# Designing a nanobody against a DUF3039 domain-containing protein

The target, a DUF3039 domain-containing protein: MNGARRKAQSAISKGKCVSLAGLPIGCGKTVDPNKEFKNELSRREYGISGLCQSCQDKFDDMFSD

The starting nanobody binder, numbered sequentially along its chain: QVQLVESGGGLVQAGGSLRLSCAASGRTSRIYSVGWFRQAPGKEREFVAAIDFLRGITYYADSVKGRFTISRDNAKNTVYLQMNSLKPEDTAVYYCAASRVPSDDISDLYDADYWGQGTQVTVSS

A model of the two together, with the target as the first chain:
């Protein structure tokens, strides 16, 4: 498991958004998995990437027209 | 869930050019970076180039800087490796790799989540 996967899993286990210093996403905030996510897809994404809803939305906005 | 398929490999004379493609297919998943690696017979797999979608920056191995360019087509979910001024030493199987986890360290692509099956590039003298 590479370092990025370990970081994501650690954040998820602590109920947090993964913290990624120097990147535009990965804010480190506390995540309540029962209330945070707007849909099941976003909740599953958190289980992989460790990103809260707002960071997922920010990534998607970065790749909008 | 994501399948990576490389294409664009082939036989080319030294000094020539090729463009490799790495297409992602399957269920929609976020990909945070894509990299190209290559492996020649009897050698270890080596890093070639990567693009980090979060920072919008590219990375290149010293041996390919100025000759290779990595880019992406957002509309087609495809990453390209433009290879110019090819040398016999560039002969290898080229693999693309993708990460589903955001990273502050591009070297994490060495153990990426998804790998393609590879495309052969052969550069003759």
């Amino acid at each position: 498991m590479n370092g990025a996967r370990r970081k994501a899993q650690s954040a998820i286990s602590k109920g947090k958004c993964v913290s990624l210093a120097g990147l535009p996403i990965g804010c480190g905030k506390t995540v309540d998995p029962n209330k945070e996510f707007k849909n099941e897809l976003s909740r599953r994404e958190y289980g992989i990437s460790g990103l809260c809803q707002s960071c997922q939305d920010k990534f998607d906005d970065m790749f909008s027209d | 869930q994501v399948q990576l398929v490389e294409s664009g490999g082939g036989l080319v004379q030294a000094g020539g050019s090729l463009r490799l493609s790495c297409a992602a297919s399957g269920r929609t998943s976020r990909i945070y970076s894509v990299g190209w690696f290559r492996q020649a017979p009897g050698k270890e797999r080596e890093f070639v180039a990567a693009i980090d979608f979060l920072r919008g920056i590219t990375y290149y191995a010293d041996s390919v800087k100025g000759r290779f360019t990595i880019s992406r087509d957002n509309a087609k979910n495809t990453v390209y490796l433009q290879m110019n001024s090819l040398k016999p030493e560039d002969t290898a199987v080229y693999y693309c790799a993708a990460s589903r986890v955001p990273s502050d360290d591009i070297s994490d692509l060495y153990d990426a989540d998804y790998w393609g099956q590879g495309t052969q590039v052969t550069v003759s003298s």

Nothing here is measured in an assay; all structures and effects on binding are a model's predictions.

1. Problem: The binder's F53 rests on target F63, its L54 on target I25 and F59, and its D113 forms a salt bridge with target R5. Is binding tighter, looser or the same with F53->R, L54->A and D113->N? Solution: Looser, the model predicts, so the starting design remains the current lead. R53 and A54 still meet hydrophobic target residues, but N113 loses the salt bridge. That loss, the shorter side chain at 54 or the new charge at 53 could each be responsible.

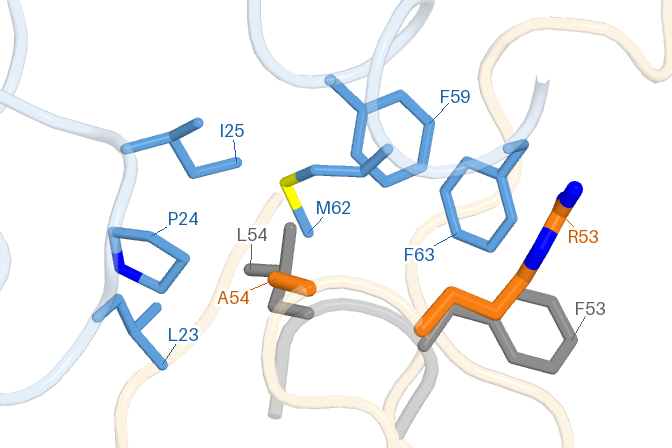
L54->A and F53->R beside target L23, P24, I25, F59, M62 and F63, with old side chains gray, new ones orange and target residues blue. Here and below, any dashes link polar atoms that lie close in one sampled model; only those that persist from model to model count as bonds in the text.

2. Problem: In CDR2, F53 lies against target F63. Does F53->L favour binding or disfavour it? Solution: Neither, by the prediction, and the lead stays. Leucine only grazes F63, while binder L54 gains target P24. The aromatic ring seems dispensable.

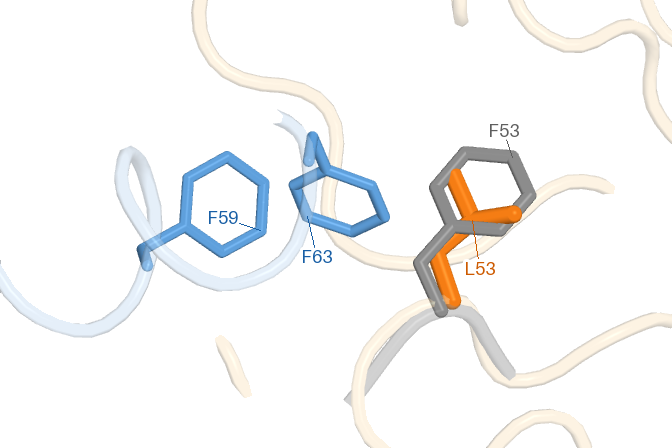
F53->L beside target F59 and F63.

3. Problem: In CDR3, Y110 has no lasting contact with the target. Would Y110->E strengthen binding? Solution: No, predicted binding stays about the same, and the change is dropped. Glutamate finds no steady partner either, which may be why little changes.

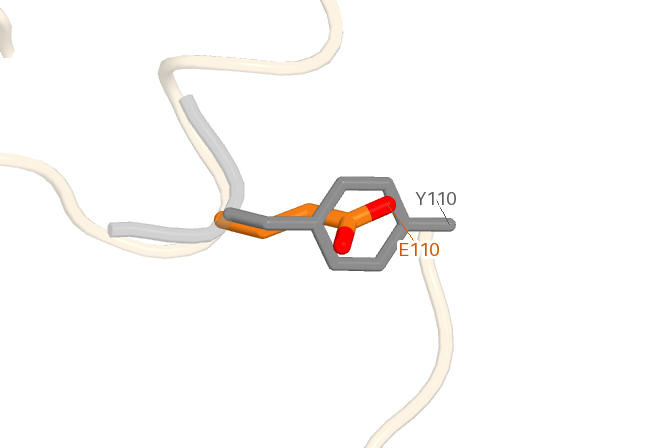
Y110->E, with no target residue near enough to draw.

4. Problem: The binder's I31 brushes target F59, its V101 sits on target A4 and R5, and its D104 pairs with target K7 and touches L23. Are I31->L, V101->I and D104->N together beneficial, detrimental or neutral? Solution: Neutral in the model, so the lead holds. L31 and I101 keep the old contacts. N104 trades the salt bridge for a hydrogen bond to the backbone of target A21, perhaps a roughly even exchange.

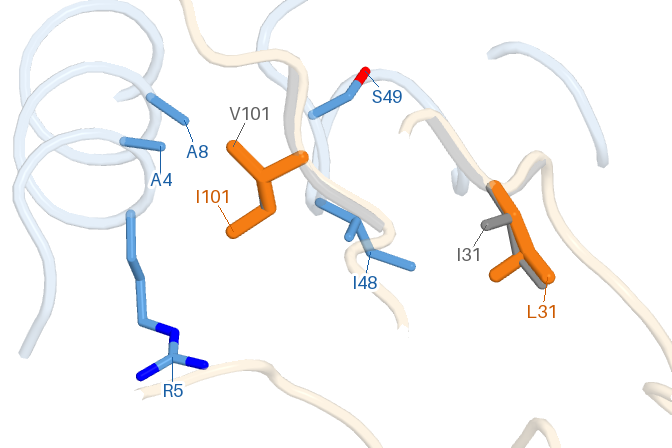
V101->I and I31->L, with target A4, R5, A8, I48 and S49.

5. Problem: In CDR3, V101 presses against a target helix at A4 and R5. What is the verdict on V101->A: tighter, looser or the same? Solution: Predicted tighter, and this mutant becomes the current lead. Alanine keeps only target A4, but binder S103 now reaches A4 too, and binder L54 adds target P24 and M62. A smaller side chain may let the loops settle differently against the target.

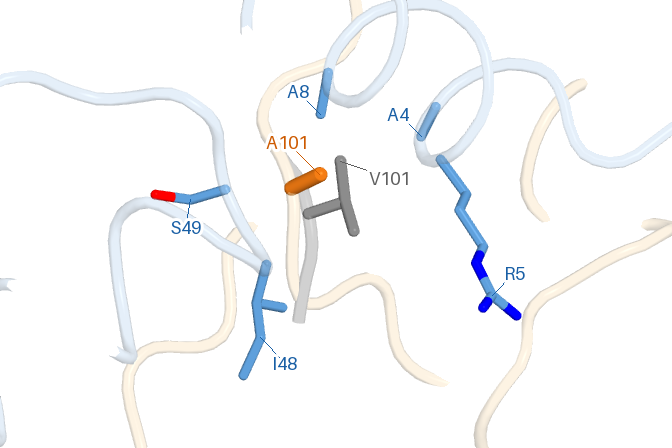
V101->A beside target A4, R5, A8, I48 and S49.

6. Problem: With A101 in place, binder Y110 still lacks a steady target partner. Does Y110->E favour binding here? Solution: It strongly disfavours predicted binding and is discarded. E110 makes no stable contact either. Binder L54 loses target M62 amid other shifts, but the contacts do not explain so large a drop.

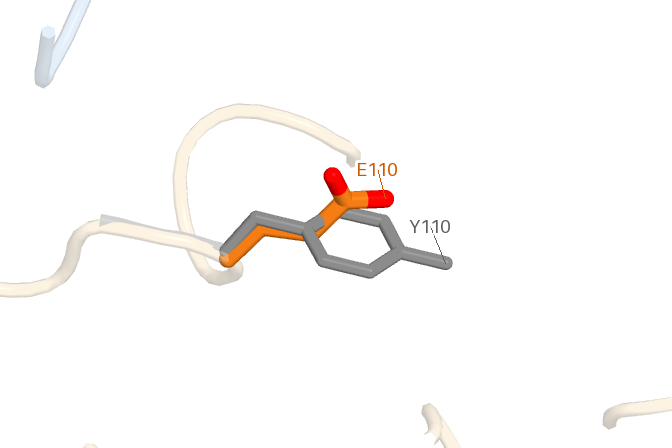
Y110->E, with no target residue within drawing range.

7. Problem: The binder's Y32 and P102 share target S49 and L51, with Y32 also on F59, while its R100 pairs with target E45 and touches I48. Would Y32->I, R100->K and P102->I strengthen binding? Solution: No, it is predicted to weaken sharply, and the lead stands. The model cannot place this mutant reliably. Losing the aromatic ring, arginine's reach or proline's rigidity could each disturb the fit.

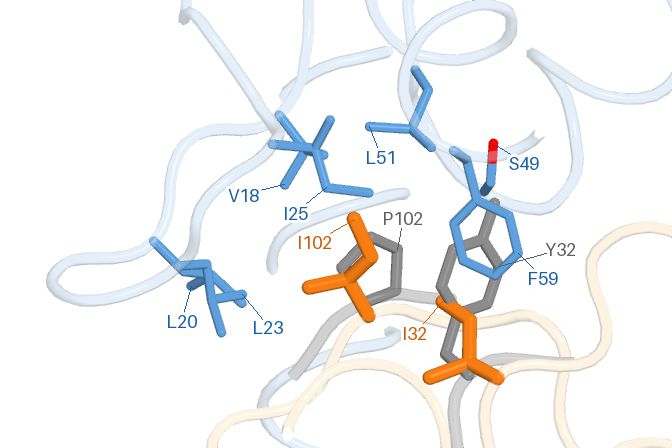
P102->I and Y32->I, with target V18, L20, L23, I25, S49, L51 and F59.

8. Problem: Binder I31 grazes target F59. In CDR3, D108 holds target G3, A4 and K7, and D113 bonds to target N2 and R5. Which label fits I31->V, D108->M and D113->E: beneficial, detrimental or neutral? Solution: Highly detrimental in the prediction, so none is kept. V31 still grazes F59 and E113 retains the R5 salt bridge, but M108 loses both the K7 salt bridge and the hydrogen bond to A4's backbone. Methionine is a plausible culprit, though it is not tested alone.

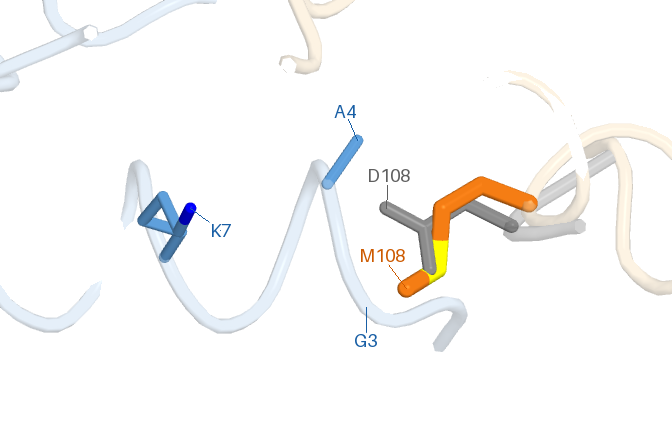
D108->M beside target G3, A4 and K7.

9. Problem: In CDR1, R30 hydrogen-bonds to target Q56, lies on F59 and pairs with D60. Binder P102 touches target S49 and L51, and binder D111 touches target N2. Do R30->F, P102->L and D111->Y leave binding tighter, looser or the same? Solution: Far looser, the model says, and the lead is unchanged. No trustworthy pose emerges. Phenylalanine cannot supply arginine's polar bonds, and removing proline may loosen CDR3.

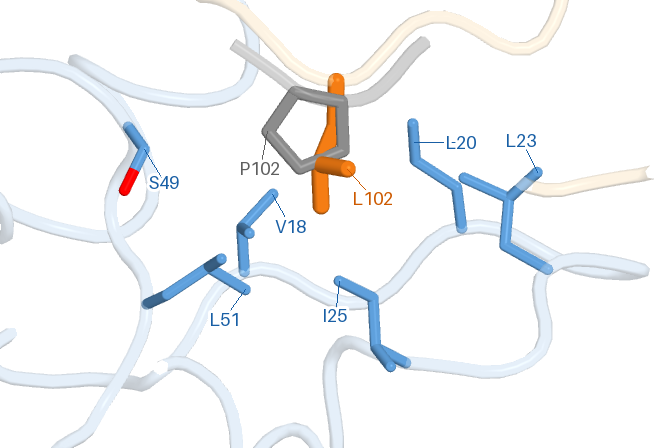
P102->L beside target V18, L20, L23, I25, S49 and L51.

10. Problem: Binder L54 nestles among target L23, P24, I25, F59 and M62. In CDR3, P102 meets target S49 and L51, and D108 meets target G3, A4 and K7. Do L54->M, P102->N and D108->S favour binding or disfavour it? Solution: They heavily disfavour computed binding and are dropped. The binder's placement is uncertain, but asparagine may suit the target's L51 poorly, and serine has no charge to offer K7.

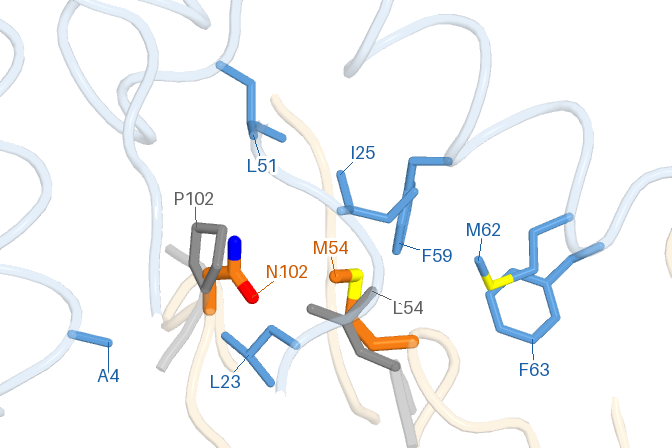
L54->M and P102->N, with target A4, L23, I25, L51, F59, M62 and F63.

11. Problem: In CDR3, S99 only skims target A4. If the binder carried S99->W, would it bind more strongly? Solution: No, modelled binding is about the same, so serine stays. Tryptophan merely brushes target N2, suggesting that its bulk lies mostly outside the interface.

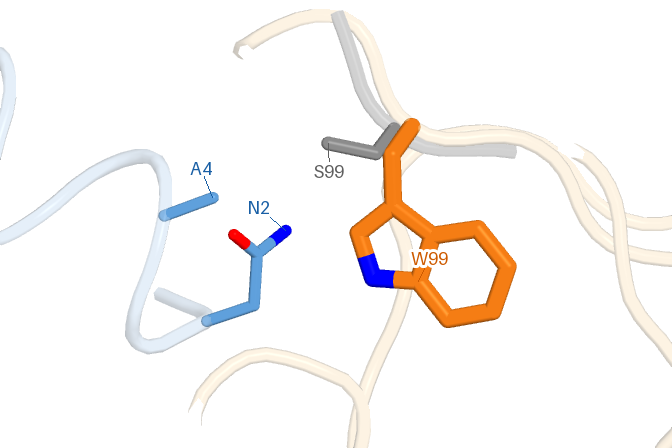
S99->W beside target N2 and A4.

12. Problem: The binder's R30 engages target Q56, F59 and D60, its R55 leans on target L23, and its S103 on target A4. Are R30->N, R55->S and S103->H beneficial, detrimental or neutral? Solution: Severely detrimental, as predicted by the model, and the lead remains. There is no dependable structure to inspect. Asparagine is short and uncharged, so losing the D60 salt bridge is one possible cause; crowding by histidine is another.

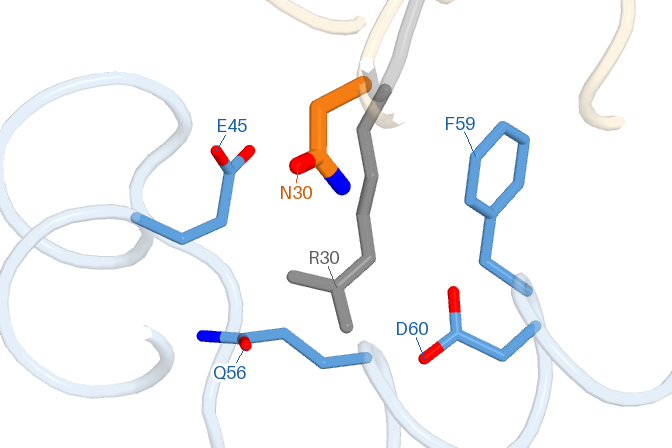
R30->N beside target E45, Q56, F59 and D60.

13. Problem: The binder's Y32 covers target S49, L51 and F59, its L54 fills the patch around target I25, and its D113 bonds to target N2 and R5. Is binding tighter, looser or the same with Y32->H, L54->I and D113->P? Solution: Much looser in the prediction, so the mutant is set aside. Its pose is unresolved. A more polar ring, a differently branched side chain and a lost charge could all contribute.

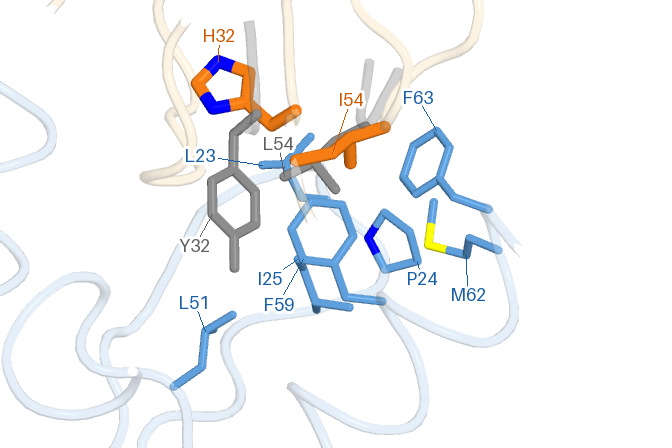
L54->I and Y32->H, with target L23, P24, I25, L51, F59, M62 and F63.

14. Problem: In CDR3, S103 touches target A4, D105 just reaches target K7, and D108 grips target G3, A4 and K7. Do S103->T, D105->W and D108->S favour binding? Solution: They are predicted to disfavour it greatly and are not kept. The model finds no convincing arrangement. Removing two acids near a positively charged target helix may be the cost.

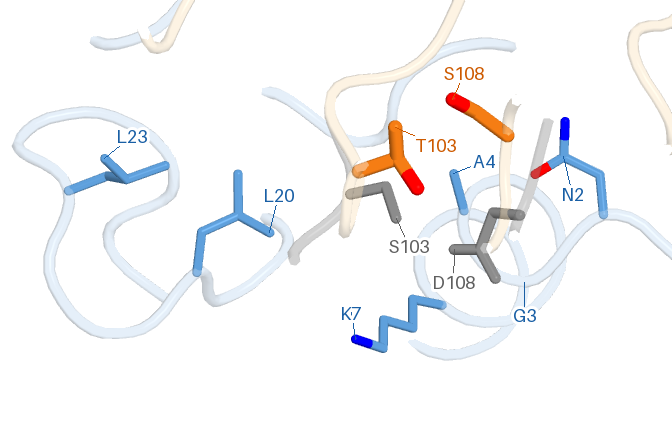
D108->S and S103->T, with target N2, G3, A4, K7, L20 and L23.

15. Problem: In CDR1, Y32 lies across target S49, L51 and F59. Would Y32->F make binding stronger? Solution: No, expected binding hardly moves, and tyrosine stays. Phenylalanine keeps the same partners, so the ring appears to matter more than its hydroxyl.

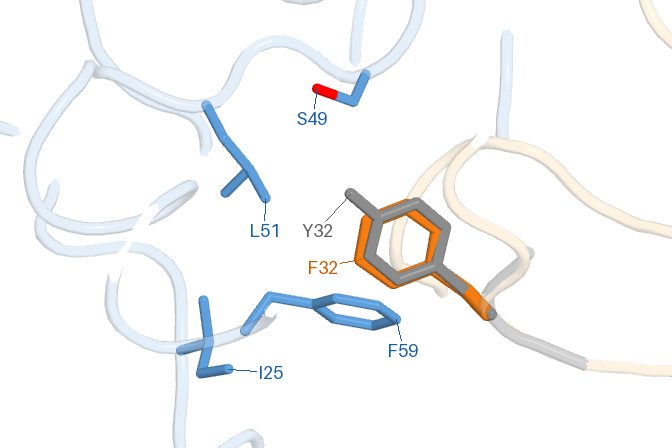
Y32->F beside target I25, S49, L51 and F59.

16. Problem: The binder's S99 skims target A4. Its D104 and D108 both pair with target K7, the former also touching L20, the latter G3 and A4. Are S99->N, D104->N and D108->K beneficial, detrimental or neutral? Solution: Detrimental, by computation, and the lead holds. N99 hydrogen-bonds to target N2 and N104 to the backbone of target A21, but K108 has no steady partner. Both salt bridges vanish, and the new lysine may repel target K7.

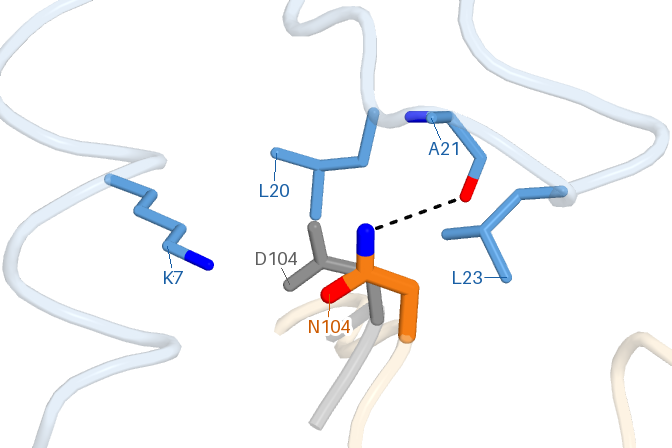
D104->N beside target K7, L20, A21 and L23.

17. Problem: The binder's T28, in CDR1, grazes target E45, its F53 rests on target F63, and its S103 on target A4. What is the verdict on T28->Y, F53->L and S103->T? Solution: Tighter predicted binding, and all three join A101 in the current lead. Y28 settles on target L41, L53 only brushes F63, and T103 keeps A4 while hydrogen-bonding to target K7. Since F53->L alone is neutral in the starting design, the new contacts are likelier causes, though neither is isolated.

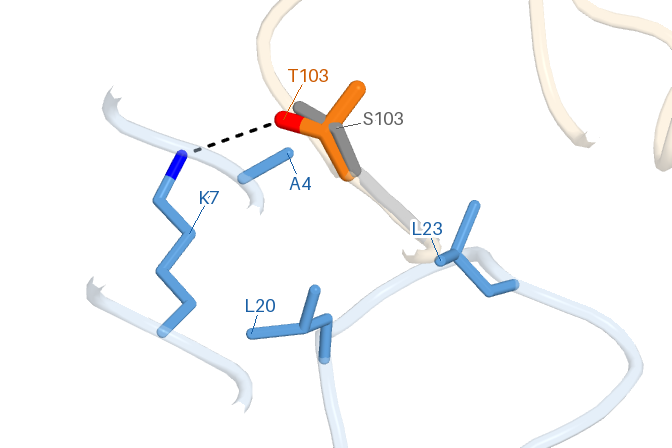
S103->T beside target A4, K7, L20 and L23.

18. Problem: The binder's R55 leans on target L23, its S99 skims target A4, and its Y110 has no steady partner. Do R55->S, S99->W and Y110->E favour binding or disfavour it? Solution: They favour it in the model, and all are kept. S55 and W99 make only glancing contact, but E110 now forms a salt bridge with target R6 and a hydrogen bond to the backbone of G3. Binder L54 gains target F63, while binder Y28 and T103 lose their newest contacts. Glutamate may help only when its surroundings let it reach R6, which would fit its lack of benefit in mutants 3 and 6, but the credit here belongs to the combination.

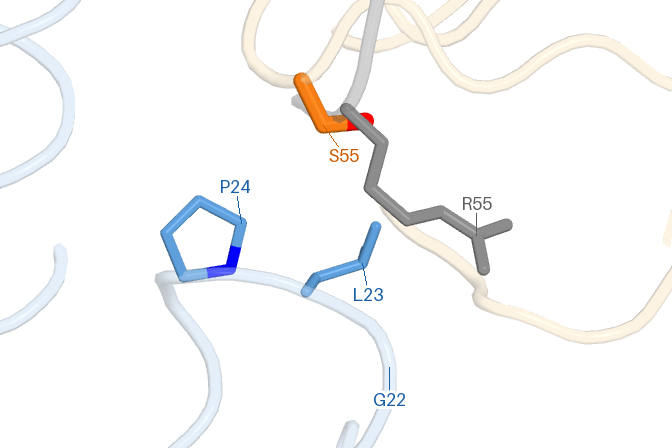
R55->S beside target G22, L23 and P24.

Mutant 18 is the best design overall, with far better predicted binding than the start. It carries T28->Y, F53->L, R55->S, S99->W, V101->A, S103->T and Y110->E.

Its sequence: QVQLVESGGGLVQAGGSLRLSCAASGRYSRIYSVGWFRQAPGKEREFVAAIDLLSGITYYADSVKGRFTISRDNAKNTVYLQMNSLKPEDTAVYYCAAWRAPTDDISDLEDADYWGQGTQVTVSS

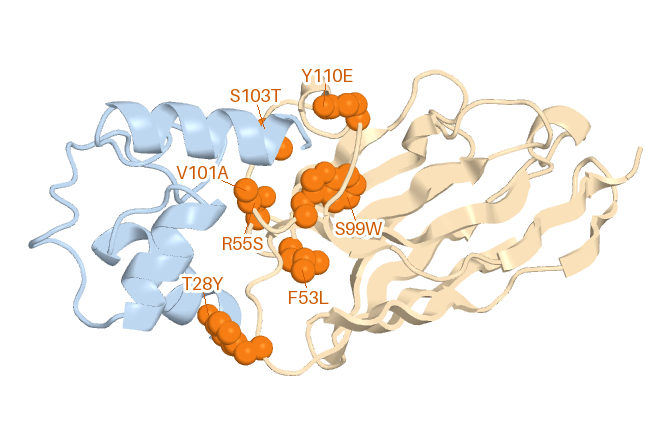
The final complex, with the target pale blue, the binder pale orange and side chains that differ from the start as orange spheres.

What does this target want? The predictions favour an acidic CDR3 facing its basic N-terminal helix: binder D104 and D108 for target K7, binder D113 for target R5 and, where it can reach, binder E110 for target R6. A small alanine at binder position 101 suits that helix better than valine or isoleucine.

They also favour hydrophobic cover, with an aromatic ring at binder position 32 and proline at 102 over target S49 and L51, and leucine at 54 among target P24, I25, F59, M62 and F63. The binder's R30 and R100 complement target D60 and E45, while its positions 53 and 99 tolerate some variation.

The predictions argue against removing the acid at binder position 108 or replacing R30, L54, P102 or D113. Every mutant that does so fares worse, although each carries other changes that may share the blame.